# Side-chain swaps in a nanobody against a Thermoprotei MoaD/ThiS family protein

The starting design was a 125-residue nanobody (VHH), modelled with all three of its binding loops (CDRs) against a MoaD/ThiS family protein from Thermoprotei.

Target sequence: MVVVKVFGYIADIVGWDEKSVDVKGEAELRELLESIVEQEKLVRIIELIGKGQAKILVNGVEASLSTIMQQGDEVAIIPLPSGG

Starting nanobody: EVQLVESGGGLVEAGGSLRLSCVASGLTFEIIKAAWFRQVPGQEREFVSHIRDVLNITYYADSVKGRFTISRDNAKNAMYLQMNELKPDDTAVYYCAAKVRYIDDDDTIVLEKFWGQGTQVTVSS

Residues are numbered sequentially along each chain, not by an antibody scheme. CDR3 ran alongside a target strand, with backbone hydrogen bonds from binder Ile109 to target Asp22 and from binder Leu111 to target Asp22 and Lys24. Nearby, the binder's Lys33, Arg52 and Lys99 formed salt bridges with an acidic patch in and beside a target helix, made up of Glu28, Glu31 and Glu34. Binder Ile32, Val54 and Arg101 also rested on the target's helical surface.

All structures and effects on binding described here were computed from structure predictions, and none was measured. Each mutant was compared with its parent sequence, the best design at that point.

## Glu112Ile

This CDR3 swap was predicted to impair binding and was dropped. Glu112 had rested against target Lys24, whereas isoleucine found no steady partner. The pose shifted: binder Lys33 traded its salt bridge with target Glu31 for one with Glu28, and binder Ile32 left target Glu34 and Ser35. An acidic side chain beside the target's lysine may have helped position CDR3.

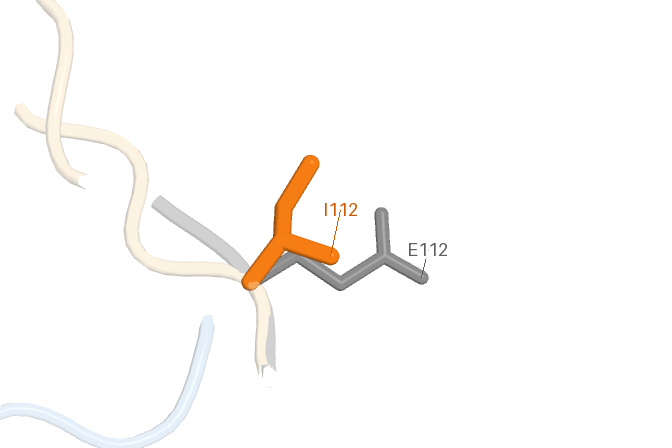
Glu112Ile, with the old binder laid onto the new pose, the old side chain gray and the new one orange; target residues, blue in close-ups, are too distant to appear here. Here and below, any dashes link polar atoms that lie close in one sampled model; the text follows the consensus of the predictions, so the two can differ.

## Lys99Tyr

Tyrosine at CDR3 position 99 left predicted binding about the same, so the parent sequence stood. It gave up lysine's salt bridge with target Glu31, but kept the hydrogen bond to the backbone of target Glu26 and lay against Ala27 and Glu31. Packing by the ring may have offset the lost charge pair.

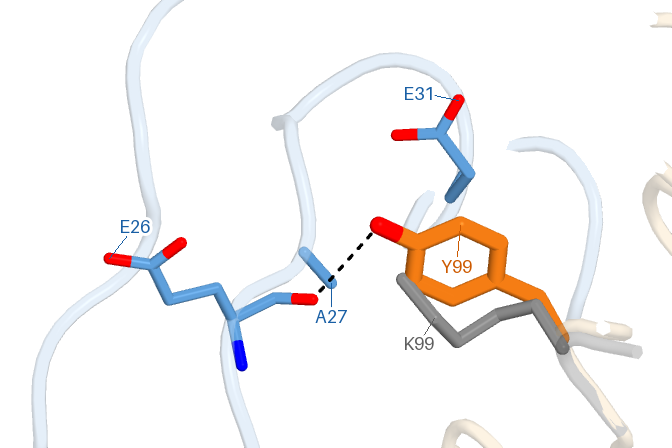
Lys99Tyr beside target Glu26, Ala27 and Glu31.

## Leu111Gln

Swapping CDR3 Leu111 for glutamine was predicted to impair binding severely, and leucine stayed. Besides pairing with the target's backbone, leucine had touched target Ala27 and Glu31. The mutant could not be placed reliably on the target. Since glutamine can make the same backbone bonds, the likely cause was the loss of a well-fitting nonpolar side chain.

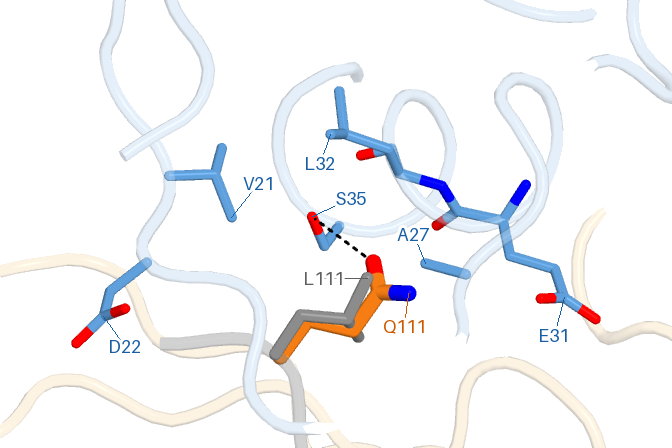
Leu111Gln with target Val21, Asp22, Ala27, Glu31, Leu32 and Ser35.

## Leu55Gly

Removing the side chain of CDR2 Leu55 made little predicted difference to binding, and the swap was not kept. Leucine had only grazed target Gln39, and glycine did the same. In this parent sequence, the side chain appeared to contribute little.

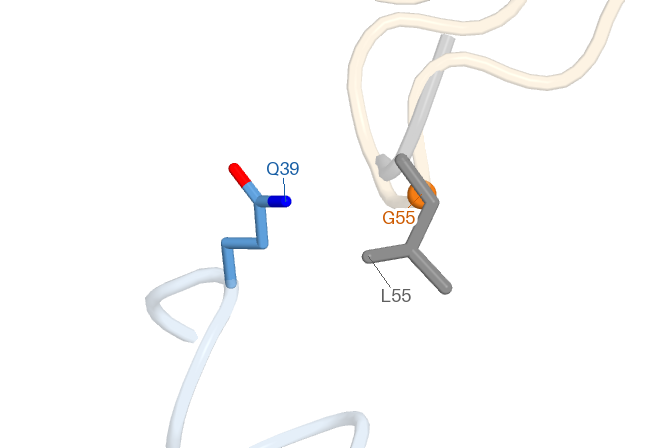
Leu55Gly near target Gln39.

## Ile109Tyr

The mutant with tyrosine at CDR3 position 109 was predicted to bind about as well as the parent sequence, which was retained. Isoleucine had sat against target Val21 and Ile36, while tyrosine met Val21 and Lys19. The backbone bond to target Asp22 survived, and binder Val110 gained contact with that residue. Preserving the strand pairing and the Val21 contact may explain the tolerance.

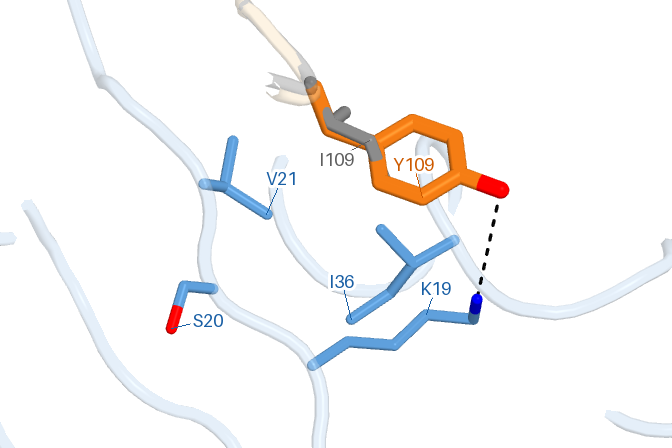
Ile109Tyr with target Lys19, Ser20, Val21 and Ile36.

## Asp53Val

Valine in place of CDR2 Asp53 was predicted to improve binding, and this mutant became the parent sequence. Aspartate had only brushed target Gln39, and valine had no steady target contact at all. The gains appeared elsewhere: binder Val54 formed a backbone hydrogen bond to target Gln39, binder Leu55 reached target Leu42, and binder Lys33 settled against target Glu31.

The benefit was therefore probably indirect. Valine may have adjusted the loop's shape, and removing a negative charge may also have suited the acidic target surface.

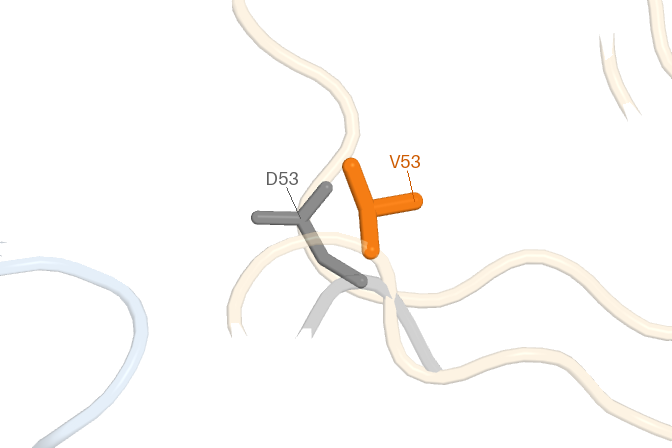
Asp53Val, with no target residue near enough to draw.

## Thr28Lys

This CDR1 swap was predicted to leave binding essentially unchanged and was not carried forward. Neither threonine nor lysine engaged the target consistently. Extra positive charge apparently offered little without a partner in reach.

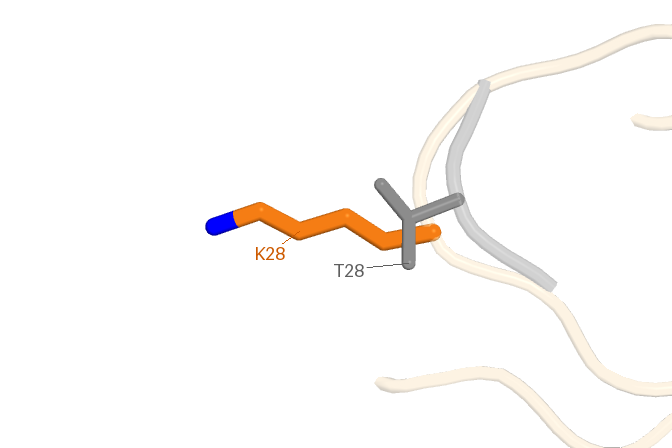
Thr28Lys, with no target residue within drawing distance.

## Ile32Lys

Lysine at CDR1 position 32 was predicted to impair binding, so isoleucine remained. Both side chains lay against target Glu34 and Ser35, and the contacts alone did not explain the loss. Lysine formed no salt bridge with the glutamate, so it may have brought a charge into the interface without a compensating bond.

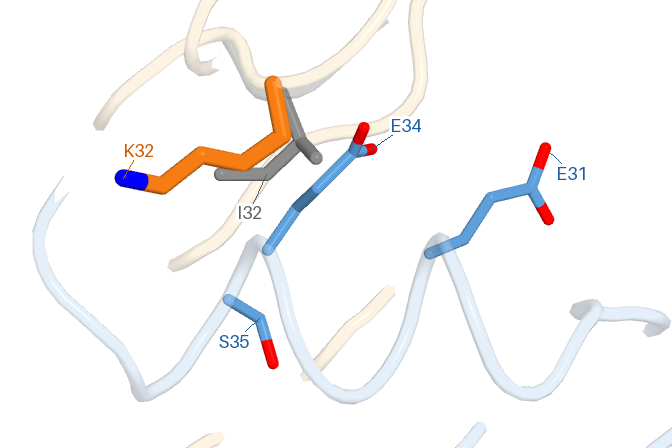
Ile32Lys beside target Glu31, Glu34 and Ser35.

## Val54Phe

Enlarging CDR2 Val54 to phenylalanine was predicted to improve binding, and the swap joined Asp53Val in the parent sequence. Valine had contacted target Glu34 and Gln39. The ring kept both and extended to Leu42, Val43 and Ile46, a nonpolar patch on the target's helical surface. Covering that patch, which valine was too short to reach, was the likely source of the gain.

The surroundings also adjusted. Binder Leu55 took over the backbone hydrogen bond to target Gln39 and moved from target Leu42 onto Gln39 and Val43, while binder Arg52 lost its salt bridge with target Glu28.

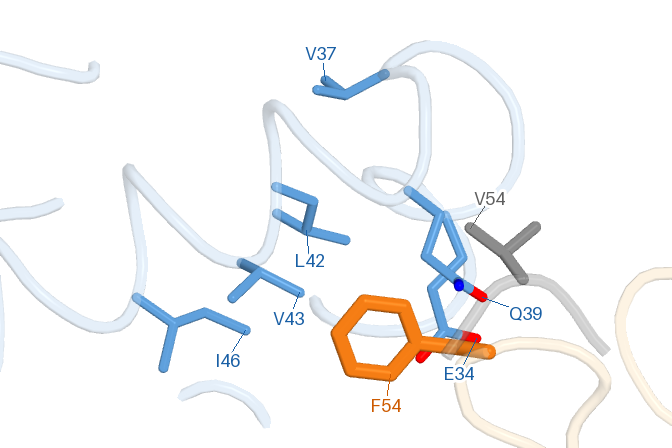
Val54Phe with target Glu34, Val37, Gln39, Leu42, Val43 and Ile46.

## Leu111Val

Shortening CDR3 Leu111 to valine was predicted to impair binding, and the mutant was set aside. The backbone bonds to target Asp22 and Lys24 held, and valine added a contact with target Val21, so no lost contact accounted for the result. Valine branches closer to the backbone than leucine and may have fitted the space less well.

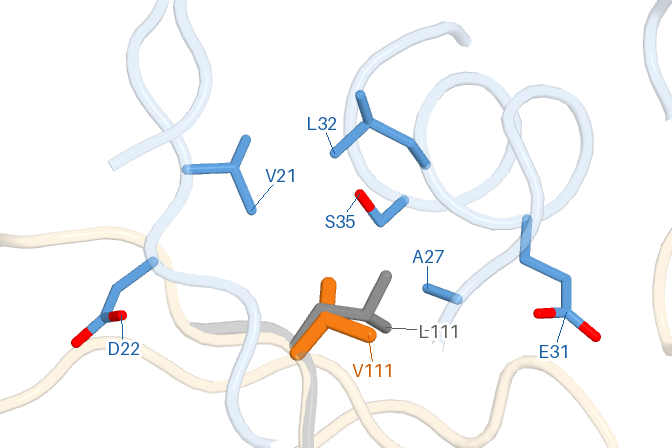
Leu111Val among target Val21, Asp22, Ala27, Glu31, Leu32 and Ser35.

## Lys99His

Histidine at CDR3 position 99 was predicted to be roughly neutral for binding, and lysine was kept. Like tyrosine, it preserved the hydrogen bond to the backbone of target Glu26 and touched Ala27 and Glu31 without a salt bridge. Binder Arg52 gained salt bridges with target Glu28 and Glu31, while binder Phe54 slipped off target Val43 and Ile46. These changes may have cancelled out.

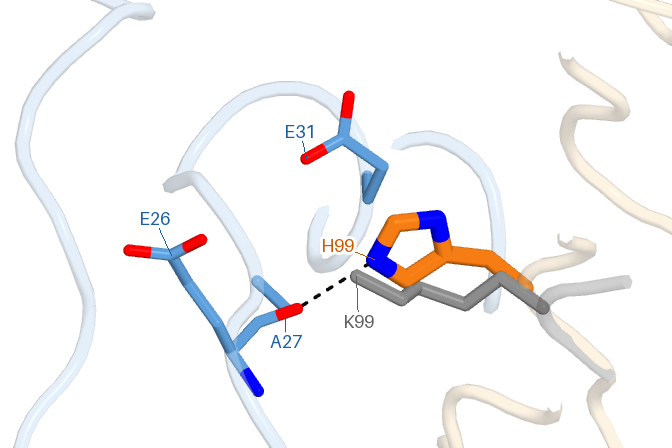
Lys99His beside target Glu26, Ala27 and Glu31.

## Leu111Ile

Exchanging CDR3 Leu111 for its isomer isoleucine was predicted to impair binding, leaving the parent sequence as it was. Isoleucine kept the backbone pairing and met target Val21, Leu32 and Ser35. Elsewhere, binder Ile32 lost target Glu34 and binder Leu55 lost target Val43. Together with the valine result, this suggested that nonpolar character was not enough, and that branching next to the backbone suited the site poorly.

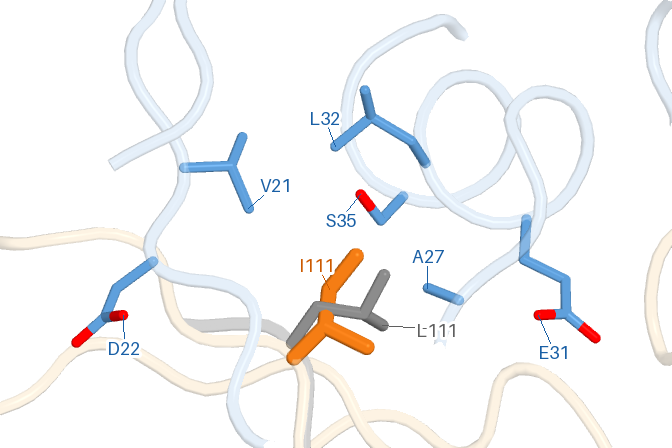
Leu111Ile among target Val21, Asp22, Ala27, Glu31, Leu32 and Ser35.

## Arg52Glu

Reversing the charge at CDR2 position 52 was predicted to impair binding, and the swap was discarded. Arginine had lain against the like-charged target Arg30 while forming a salt bridge with target Glu34. Glutamate could in principle have paired with Arg30, but scarcely reached it. The bridge to Glu34 disappeared, binder Phe54 left target Val43 and Ile46, and binder Leu55 lost its backbone bond to target Gln39. The surrounding acidic patch seemed to matter more than the neighbouring target arginine.

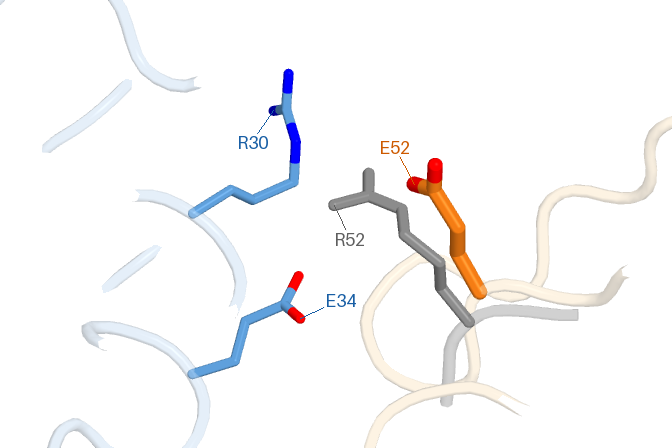
Arg52Glu with target Arg30 and Glu34.

## Leu111Pro

Proline at CDR3 position 111 was predicted to impair binding greatly and was not adopted. No dependable pose emerged. Proline lacks the backbone amide hydrogen and restricts the chain's shape, so it probably disrupted the pairing that leucine had made with target Asp22 and Lys24.

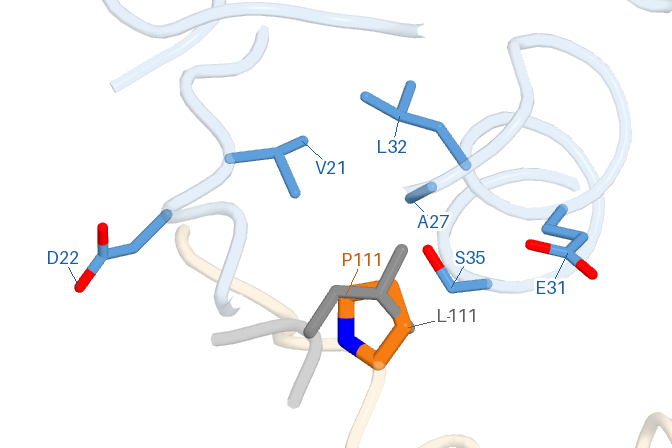
Leu111Pro with target Val21, Asp22, Ala27, Glu31, Leu32 and Ser35.

## Leu111Asn

Asparagine at the same position was predicted to impair binding sharply, so leucine was retained. Where the parent sequence had paired with target Asp22 and Lys24, this mutant's placement was uncertain. As with glutamine, a polar amide probably sat badly near the target's nonpolar Val21, Ala27 and Leu32.

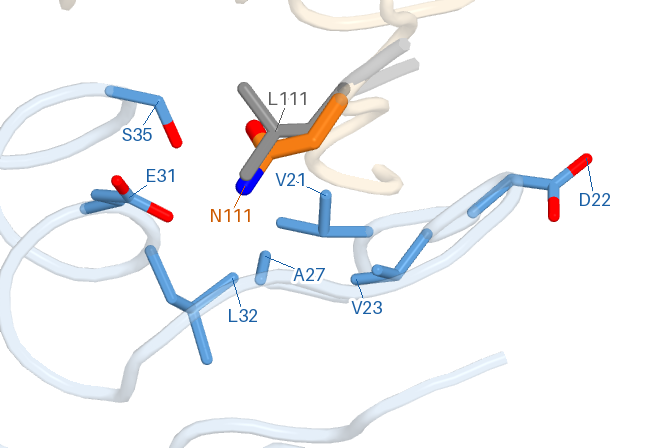
Leu111Asn laid onto the parent's pose, with target Val21, Asp22, Val23, Ala27, Glu31, Leu32 and Ser35.

## Arg101Phe

Replacing CDR3 Arg101 with phenylalanine was predicted to impair binding by a wide margin, and arginine stayed. The ring still touched target Ser35 but could not reproduce arginine's hydrogen bond to that residue's backbone. Binder Ile32 also lost target Ser35 while gaining Glu31. The size of the effect suggested that the hydrogen bond was an anchor that packing could not replace.

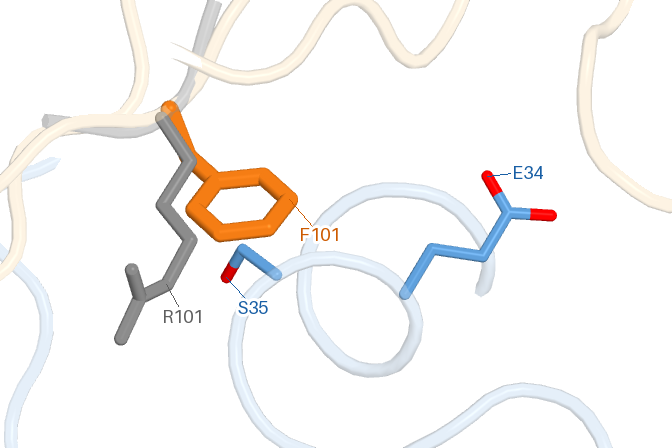
Arg101Phe beside target Glu34 and Ser35.

## Lys33Arg

This CDR1 swap was predicted to impair binding and was not kept. Both residues formed a salt bridge with target Glu31. Binder Leu111 gained contact with target Ala27 and Glu31, while binder Leu55 lost target Val43. These changes gave no clear explanation, although arginine's bulkier tip may have been harder to accommodate.

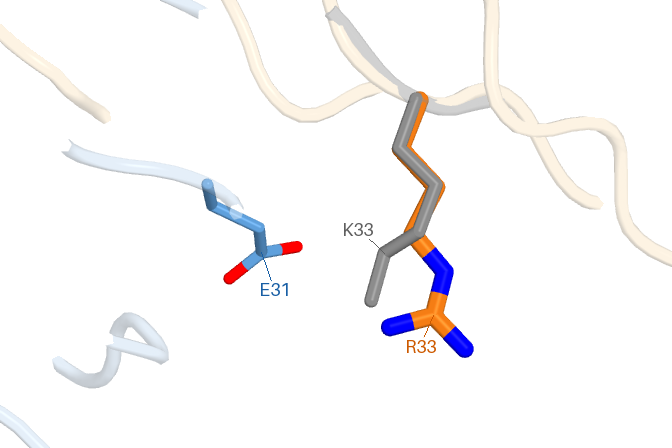
Lys33Arg next to target Glu31.

## Leu111Asp

Aspartate at CDR3 position 111 was predicted to impair binding severely, and the parent sequence stood. Leucine had supported the strand pairing, but the mutant yielded no reliable pose. Aspartate would have put a negative charge among nonpolar target side chains and near target Glu28 and Glu31, probably adding repulsion to the cost of burial.

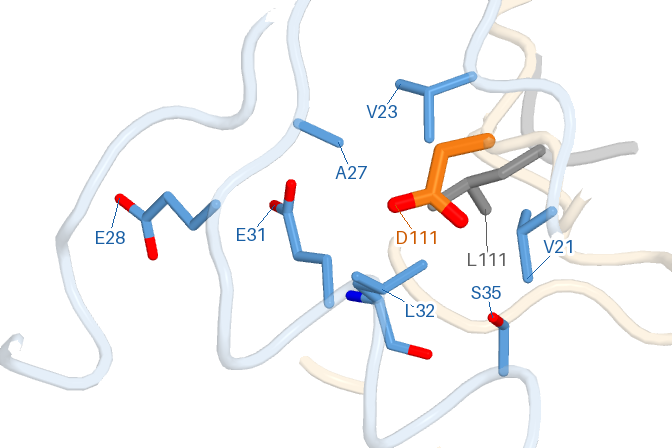
Leu111Asp laid onto the parent's pose, with target Val21, Val23, Ala27, Glu28, Glu31, Leu32 and Ser35.

## The final design: Asp53Val/Val54Phe

The best design overall was Asp53Val/Val54Phe. These adjacent CDR2 swaps were predicted to improve binding greatly over the start, and the interface was modelled with confidence. Val54Phe was tried only with Val53 present, so its effect on the starting design remained unknown.

Final nanobody: EVQLVESGGGLVEAGGSLRLSCVASGLTFEIIKAAWFRQVPGQEREFVSHIRVFLNITYYADSVKGRFTISRDNAKNAMYLQMNELKPDDTAVYYCAAKVRYIDDDDTIVLEKFWGQGTQVTVSS

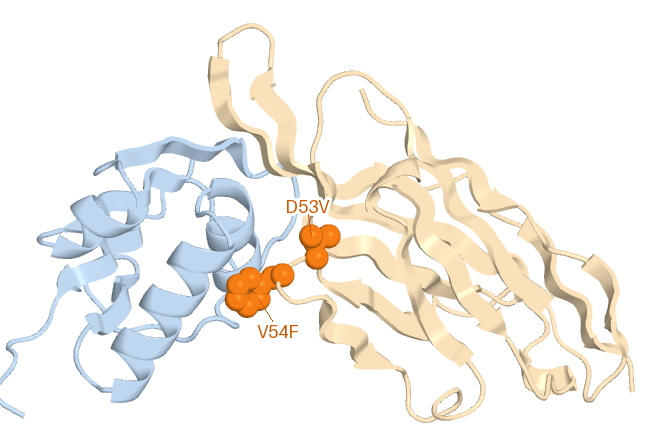
The whole final complex, with the target pale blue, the binder pale orange and the Asp53Val/Val54Phe side chains as orange spheres.

## What this target wants from a binder

The predictions favored a CDR3 paired backbone to backbone with target Asp22 and Lys24 through binder positions 109 and 111. Position 109 accepted isoleucine or tyrosine, but 111 preferred leucine to everything tried. Valine and isoleucine there were predicted to impair binding, and glutamine, asparagine, aspartate and proline far more so.

Along the target's acidic helix, the predictions favored binder Lys33 facing Glu31, binder Arg52 facing Glu34 and especially binder Arg101 bonding to the backbone of Ser35. Binder position 99 accepted lysine, tyrosine or histidine, each able to bond to the backbone of target Glu26. In CDR2, the preferred arrangement was valine at 53 beside a phenylalanine at 54 that covered target Leu42, Val43 and Ile46.

The changes to avoid, on these predictions, were an acid at binder position 52, a nonpolar ring at 101, arginine at 33, lysine in place of Ile32 and isoleucine in place of Glu112. Despite the target's acidic patch, neither added lysine improved predicted binding: where a charge sat appeared to matter more than how much the binder carried.